Mutating a nanobody against a hemerythrin-like protein

The surface this nanobody covers is a short loop and the helical stretches near it, on a hemerythrin-like domain-containing protein from Betaproteobacteria. All structures and outcomes here are computed, with no affinity measurements behind them.

The target, possibly one domain of the full protein: MSQAMKKLVLQHLECDEQLNRCEAALHKGDMAAAARNFALFSQQLDAHFAVEEERLFPALEKATGMFHGPTVVMRAEHAEIRNLRDEARAAISEDAAGQALAILDTLNVLIQQHNIKEENILYPMCGGSIPELETVLGMNAGSTCCGACSCS

The starting nanobody, numbered sequentially along its chain: QVQLVESGGGSVQAGGSLRLSCAASGNTGSLRSVGWFRQGPGKEREGVASIAISDGDTYYTDSVKGRFTISQDNAKNTIYLQMNSLKPEDTAMYFCAGFALLRDSSGYEYFYFYWGRGTQVTVSS

A model of the two together, with the target as the first chain:
Amino acid sequence: MSQAMKKLVLQHLECDEQLNRCEAALHKGDMAAAARNFALFSQQLDAHFAVEEERLFPALEKATGMFHGPTVVMRAEHAEIRNLRDEARAAISEDAAGQALAILDTLNVLIQQHNIKEENILYPMCGGSIPELETVLGMNAGSTCCGACSCS
Amino acid sequence: QVQLVESGGGSVQAGGSLRLSCAASGNTGSLRSVGWFRQGPGKEREGVASIAISDGDTYYTDSVKGRFTISQDNAKNTIYLQMNSLKPEDTAMYFCAGFALLRDSSGYEYFYFYWGRGTQVTVSS
């Protein structure tokens, strides 16, 4: 797996951890902590999906010619996950911890099934099909300095 | 399993038209989309057009936009590629491909691609 794809997998783990923290807070009835952790999860999720939808999926489609292939499935699942995320946010904002936990159970299942398809199938396809993945995903920090000079 | 059979290839003069058909049989309910790919002499296979079965959304590569039309007849499990204003550059073996989302015996989903044997299209100047 390319370094770029390993970074995307790491983002999956970060989202999982943030969602776990939200669940723990909901079980304690700590709705303020639940809201804070869910906001972090939601921000990370949106940033991750944006990289995929705006950069990764178009690049895979162009490289393979498969415009109605795996990326269509992934985009549809992103929309479904976002819908449940929005429902969970509403339940948390209404202090409905039990309702929020039920929605999070469904959300967790969808996310894990989605991530398995990406990690086992889609990301390997991307690594094998897309040249210069780090550049395509905007993961390369531009630098004009050589290793012997000082940059600020 | 899905079987894909292309037909409608042949020889035609530049400016002419051909209609390709892709007949699908077997577990066709598993298909999410069908598309056409082509491979010209000495070239890599490239995507030409595709259609999503659920909503009929279509895609065309730039070199065929406005000249080619993909369509589906779900009652016949058939996908068509109408090729108009053909150019010598369109000469290629044309392949029908179907994309499916399948489940293994453990319930895990996976992507699968079915390919036809291809049909030859030759456009003479």
């Amino acid at each position: 797996m390319s370094q770029a794809m390993k970074k995307l997998v790491l983002q999956h783990l970060e989202c999982d951890e943030q969602l776990n923290r939200c669940e723990a807070a909901l079980h304690k009835g700590d709705m303020a902590a639940a809201a804070r952790n869910f906001a972090l999860f939601s921000q990370q999720l949106d940033a991750h999906f944006a990289v995929e939808e705006e950069r990764l999926f178009p690049a895979l489609e162009k490289a393979t010619g498969m415009f109605h292939g795996p990326t269509v499935v992934m985009r549809a699942e992103h929309a479904e996950i976002r819908n449940l995320r929005d429902e969970a946010r509403a339940a948390i904002s209404e202090d409905a911890a039990g309702q929020a936990l039920a929605i999070l159970d469904t959300l967790n299942v969808l996310i894990q099934q989605h991530n398995i398809k990406e990690e086992n199938i889609l990301y390997p396809m991307c690594g094998g099909s897309i040249p210069e993945l780090e550049t395509v995903l905007g993961m390369n920090a531009g630098s004009t300095c050589c290793g012997a000079c000082s940059c600020s | 399993q899905v079987q894909l059979v292309e037909s409608g290839g042949g020889s035609v003069q530049a400016g002419g038209s051909l209609r390709l058909s892709c007949a699908a049989s077997g577990n066709t309910g598993s298909l999410r989309s069908v598309g056409w790919f082509r491979q010209g002499p000495g070239k890599e296979r490239e995507g030409v057009a595709s259609i999503a079965i659920s909503d009929g959304d279509t895609y065309y590569t730039d070199s065929v936009k406005g000249r080619f039309t993909i369509s589906q007849d779900n009652a016949k499990n058939t996908i068509y590629l109408q090729m108009n204003s053909l150019k010598p550059e369109d000469t290629a073996m044309y392949f029908c491909a179907g994309f499916a989302l399948l489940r293994d015996s453990s319930g895990y989903e996976y992507f699968y691609f079915y390919w036809g044997r291809g049909t030859q299209v030759t456009v003479s100047s």

The target's loop runs from G65 to G69 and meets the binder's framework and all three CDRs. The binder's CDR3 also covers helical target residues, including P70, V73, M74, K117 and I121. Each mutant is made from the best design so far and compared with it.

What happens with Y59R, which trades an aromatic ring in CDR2 for a long, positive side chain?

Result: The mutation is predicted to be helpful and is kept. The tyrosine rests against target F67, while the arginine reaches both F67 and H68. Covering more of the loop may account for the gain.

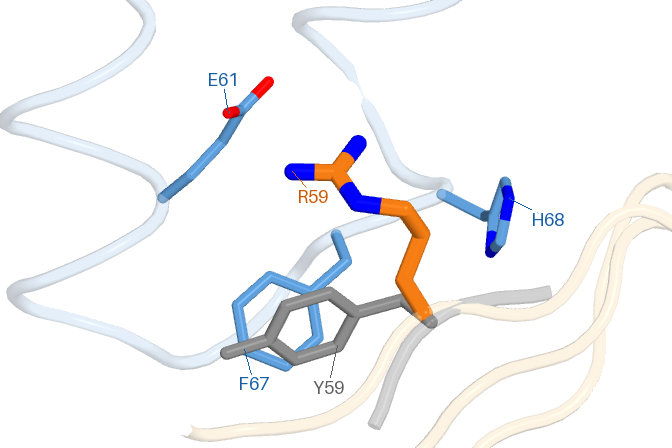
Y59R near target E61, F67 and H68, with the old side chain gray, the new one orange and target residues blue. Here and below, any dashes link polar atoms that lie close in one sampled model; the discussion ignores those that don't recur across predictions.

How does R32H, in CDR1, fare?

Result: Predicted affinity is lower, so R32 stays. The arginine lies against target V73, whereas histidine finds no lasting contact, perhaps because it is too short.

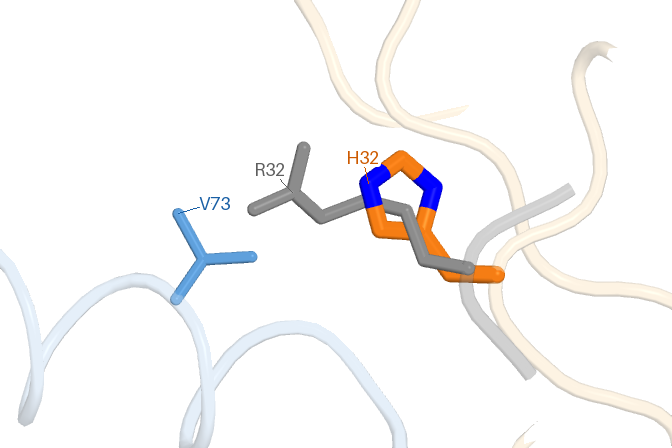
R32H with target V73.

What does F113Y do by adding a hydroxyl to a CDR3 ring?

Result: It is computed to be favorable and is carried forward. Phenylalanine touches target M66 and P70, tyrosine only M66, and binder E109 loses its packing against target K117. These contacts do not explain the improvement.

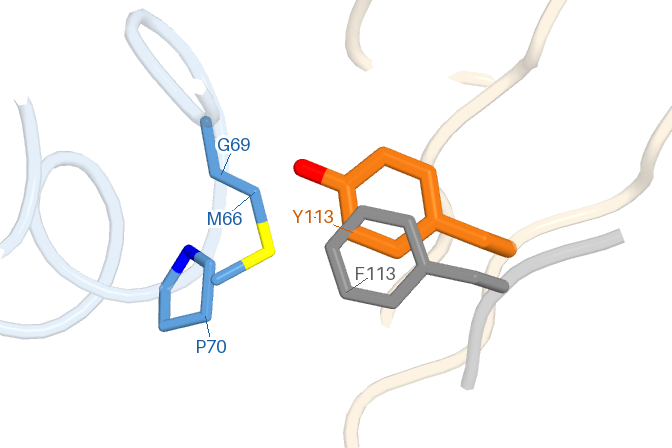
F113Y with target M66, G69 and P70.

Does it matter if Y108I puts a branched aliphatic side chain in place of another CDR3 ring?

Result: Predicted affinity is about the same, and the mutation is not adopted. Both side chains only graze target I116, which suggests that little depends on this ring.

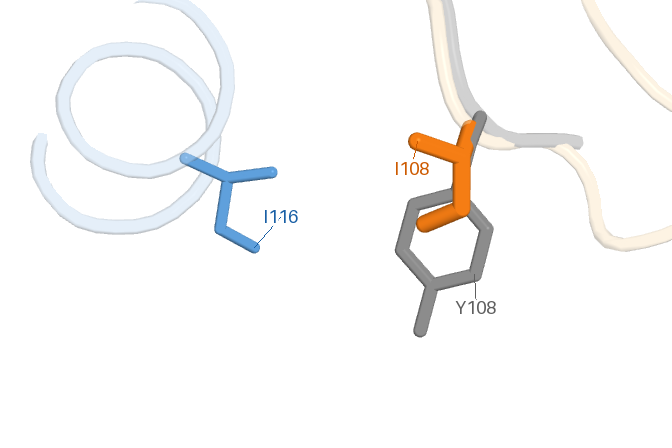
Y108I with target I116.

What about R59Y+Y108I, which pairs that isoleucine with the original tyrosine at 59?

Result: The pair is predicted to destabilize the complex greatly and is dropped. In the best design so far, R59 now forms a salt bridge with target E61. Tyrosine gives up that bridge and target H68, keeping only F67, and I108 has no stable partner. Packing shifts elsewhere too, with both gains and losses. Since Y108I alone changes little, the reversal at 59 is the likelier cause.

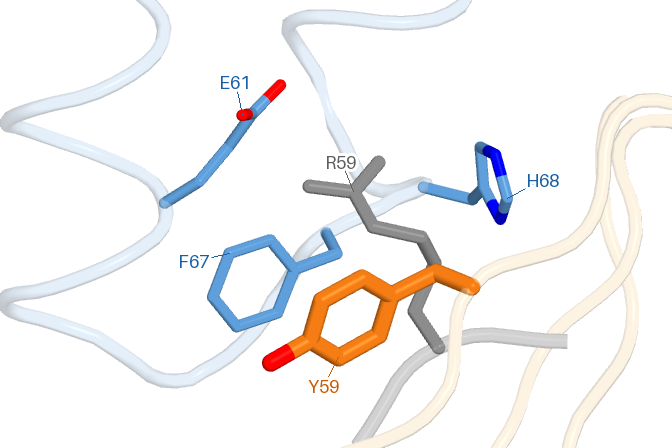
R59Y with target E61, F67 and H68.

And if R59G removes that side chain altogether?

Result: This is computed to be unfavorable, so arginine remains. Glycine cannot bridge to target E61 and merely brushes F67 and H68. A new backbone hydrogen bond between binder D57 and target H68 apparently fails to make up for arginine's reach and charge.

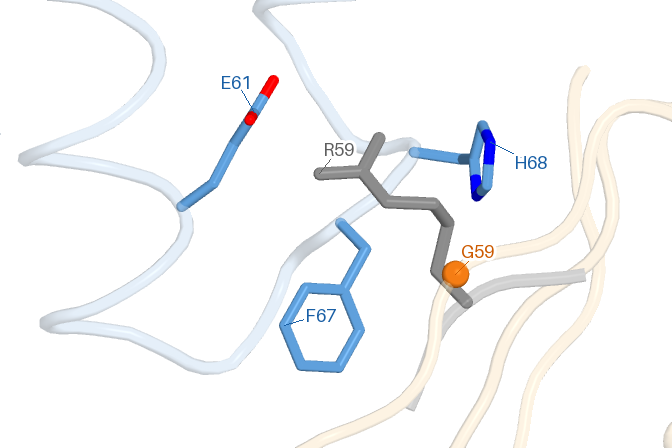
R59G with target E61, F67 and H68.

What comes of changing CDR2 and CDR3 together with D57H+Y110L?

Result: The combination is predicted to be harmful and is set aside. Histidine at 57 hydrogen-bonds to target H68 as aspartate does, while leucine at 110 loses the tyrosine's faint contact with target I121. Either the lost charge or the lost ring could matter, and this mutant cannot separate them.

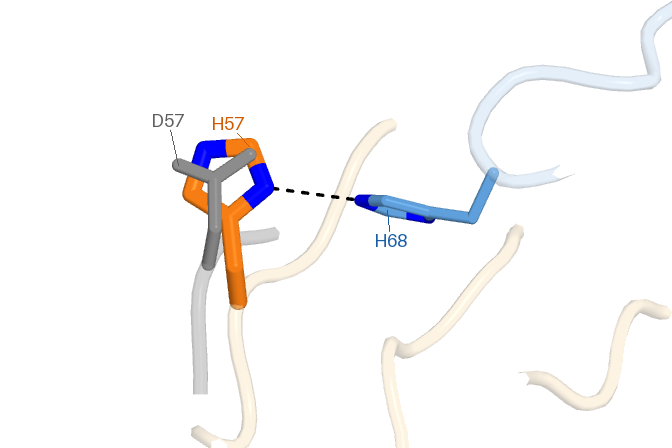
D57H with target H68.

Suppose R59T+E109W replaces two charged residues with neutral ones: which way does the prediction move?

Result: Predicted affinity is far lower, and neither mutation is kept. Threonine holds target F67 but loses H68 and the E61 bridge. In CDR3, tryptophan removes the glutamate's like-charge encounter with target E77, but trades a salt bridge to target K117 for simple packing. Binder F111 also leaves target V73, M74 and K117, although CDR3 gains other contacts. The lost bridges and the rearrangement may all contribute.

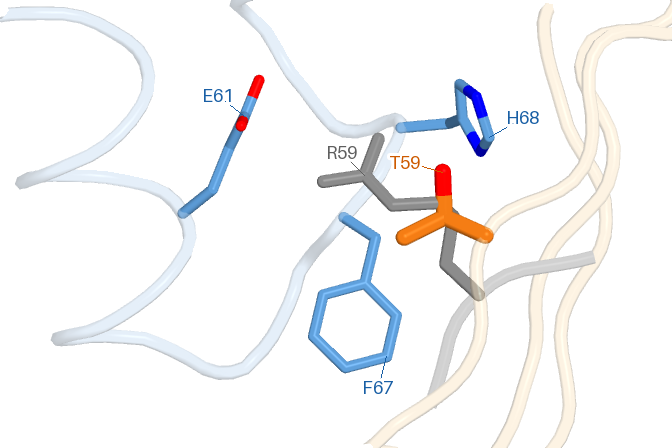
R59T with target E61, F67 and H68.

How does the complex respond to F111S, a small polar residue in place of a CDR3 phenylalanine?

Result: The mutation is predicted to be very harmful and is rejected. The ring nestles among target P70, V73, M74, K117 and I121, and serine keeps a steady hold on none of them. That probably leaves a largely hydrophobic patch uncovered.

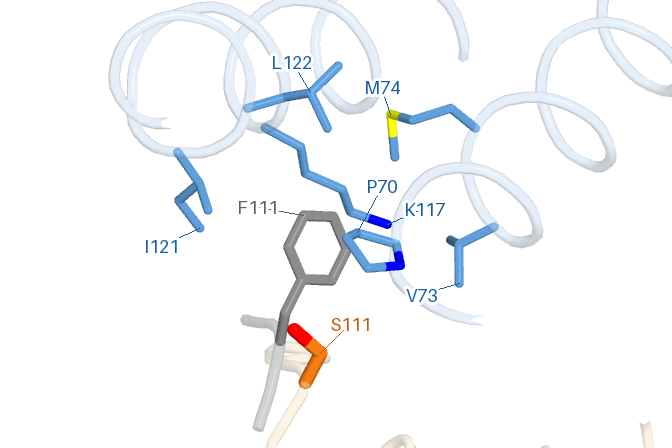
F111S with target P70, V73, M74, K117, I121 and L122.

What follows from I51R+A52S, at neighboring CDR2 positions?

Result: The pair is predicted to stabilize the complex and joins the best design so far. Before and after, position 51 only skims target H68 and position 52 sits against it. Binder D57 gains packing with H68, while framework F37 loses target G65. A snugger fit around the histidine is plausible, but neither mutation can be credited alone.

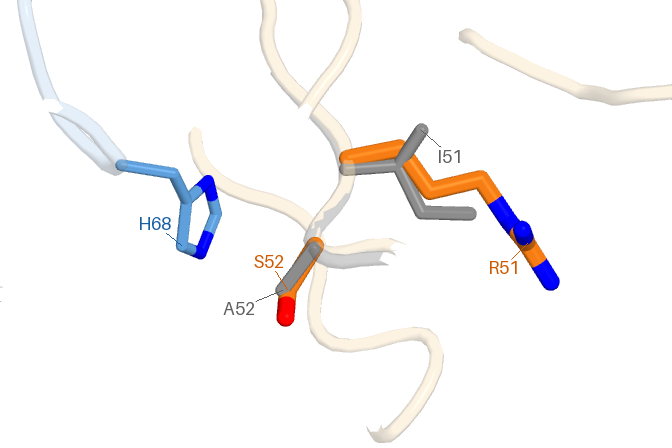
I51R+A52S with target H68.

What if R51E+F111I reverses the new charge and makes position 111 aliphatic?

Result: This is computed to be strongly unfavorable and goes no further. Position 51 still hardly meets target H68. Isoleucine at 111 retains target P70 and I121 but loses V73, M74, K117 and L122. Together with F111S, this suggests that the patch needs a large ring and not just hydrophobicity, though the charge reversal may share the blame.

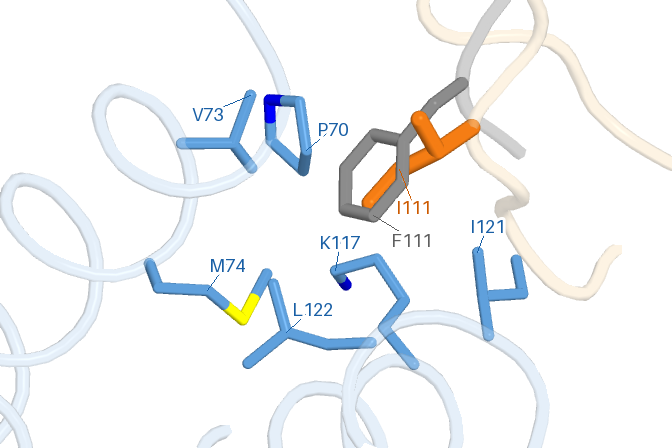
F111I with target P70, V73, M74, K117, I121 and L122.

Does a longer polar side chain, S52Q, make a difference?

Result: It is predicted to be harmless but brings no gain, so serine stays. Both residues lean on target H68, and the position seems to allow some variation in size.

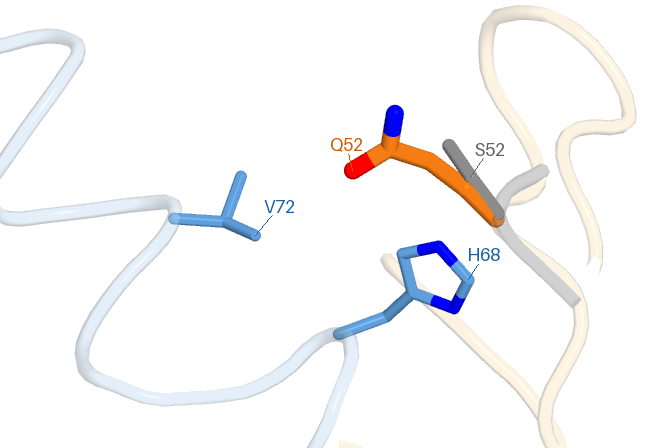
S52Q with target H68 and V72.

How about enlarging a serine in CDR1, with S33Y?

Result: Predicted affinity is lower, and S33 is retained. Serine touches target H68 and hydrogen-bonds to its backbone. Tyrosine spreads over target H68, G69 and V72 but lacks that bond, and binder S52 loses its contact with H68. The wider contact appears to be worth less than the polar fit it replaces.

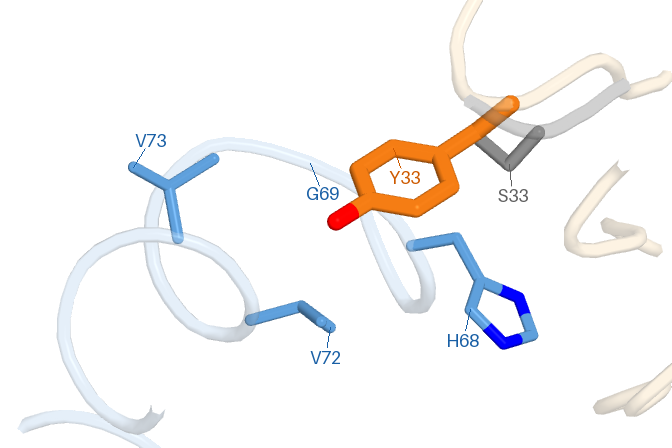
S33Y with target H68, G69, V72 and V73.

Where does R51Y+Y113T lead, adding a ring in CDR2 and removing one in CDR3?

Result: It is predicted to destabilize the complex severely and is discarded. Position 51 remains at the fringe of target H68, while threonine scarcely reaches target M66, where Y113 packs. The backbone hydrogen bond between binder G47 and target T64 disappears, as does packing of binder D57 and T61 against the target loop, despite new contacts from binder R32 and F99. Losing the ring at 113 may unsettle the interface, but R51Y cannot be cleared.

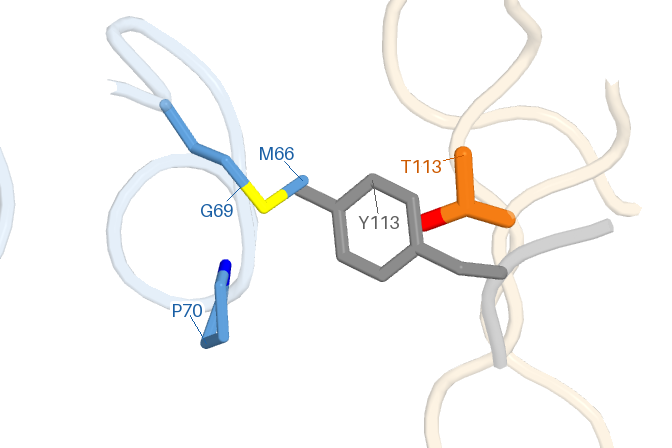
Y113T with target M66, G69 and P70.

What is the effect of D57G+Y113F, which removes the aspartate side chain and restores the starting phenylalanine?

Result: The pair is computed to be unfavorable and is not taken up. Glycine loses the hydrogen bond and close packing with target H68. Phenylalanine keeps target M66 and regains P70, yet it is the less favored residue in the direct comparison with tyrosine, so the cost cannot be assigned to D57G alone.

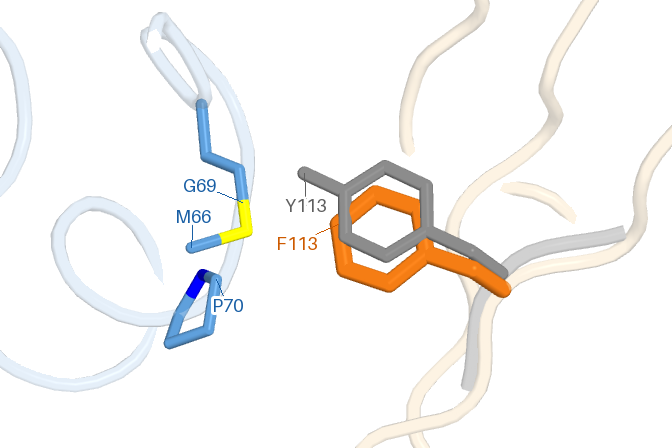
Y113F with target M66, G69 and P70.

The best design overall carries I51R+A52S+Y59R+F113Y. Its predicted affinity is far higher than that of the starting nanobody, and its interface is modelled with confidence.

Its sequence: QVQLVESGGGSVQAGGSLRLSCAASGNTGSLRSVGWFRQGPGKEREGVASRSISDGDTRYTDSVKGRFTISQDNAKNTIYLQMNSLKPEDTAMYFCAGFALLRDSSGYEYFYYYWGRGTQVTVSS

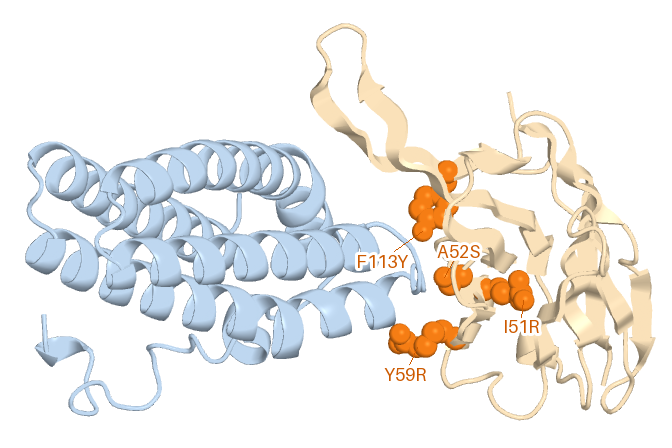
The final complex, with the target pale blue, the binder pale orange and the side chains that differ from the start as orange spheres.

So what does this target want from a binder? On its helical patch, the predictions favor a large aromatic side chain: binder F111 spans target P70, V73, M74, K117, I121 and L122, with binder F99 alongside and E109 bridging to target K117. Around target H68, they favor small polar binder residues, with S33, S50 and D57 supplying hydrogen bonds, while position 52 accepts serine or glutamine. Binder R51 is supported only in combination with S52.

Over target F67 and H68, the predictions prefer arginine at binder position 59 to tyrosine or glycine. Its salt bridge to target E61 is absent from the final model, so reach may matter as well as charge. Against target M66 they prefer tyrosine at binder position 113, while position 108 takes tyrosine or isoleucine about equally. They argue against shrinking binder R32, R59 or F111, probably Y113 too, and against trading the hydrogen bond of S33 for bulk.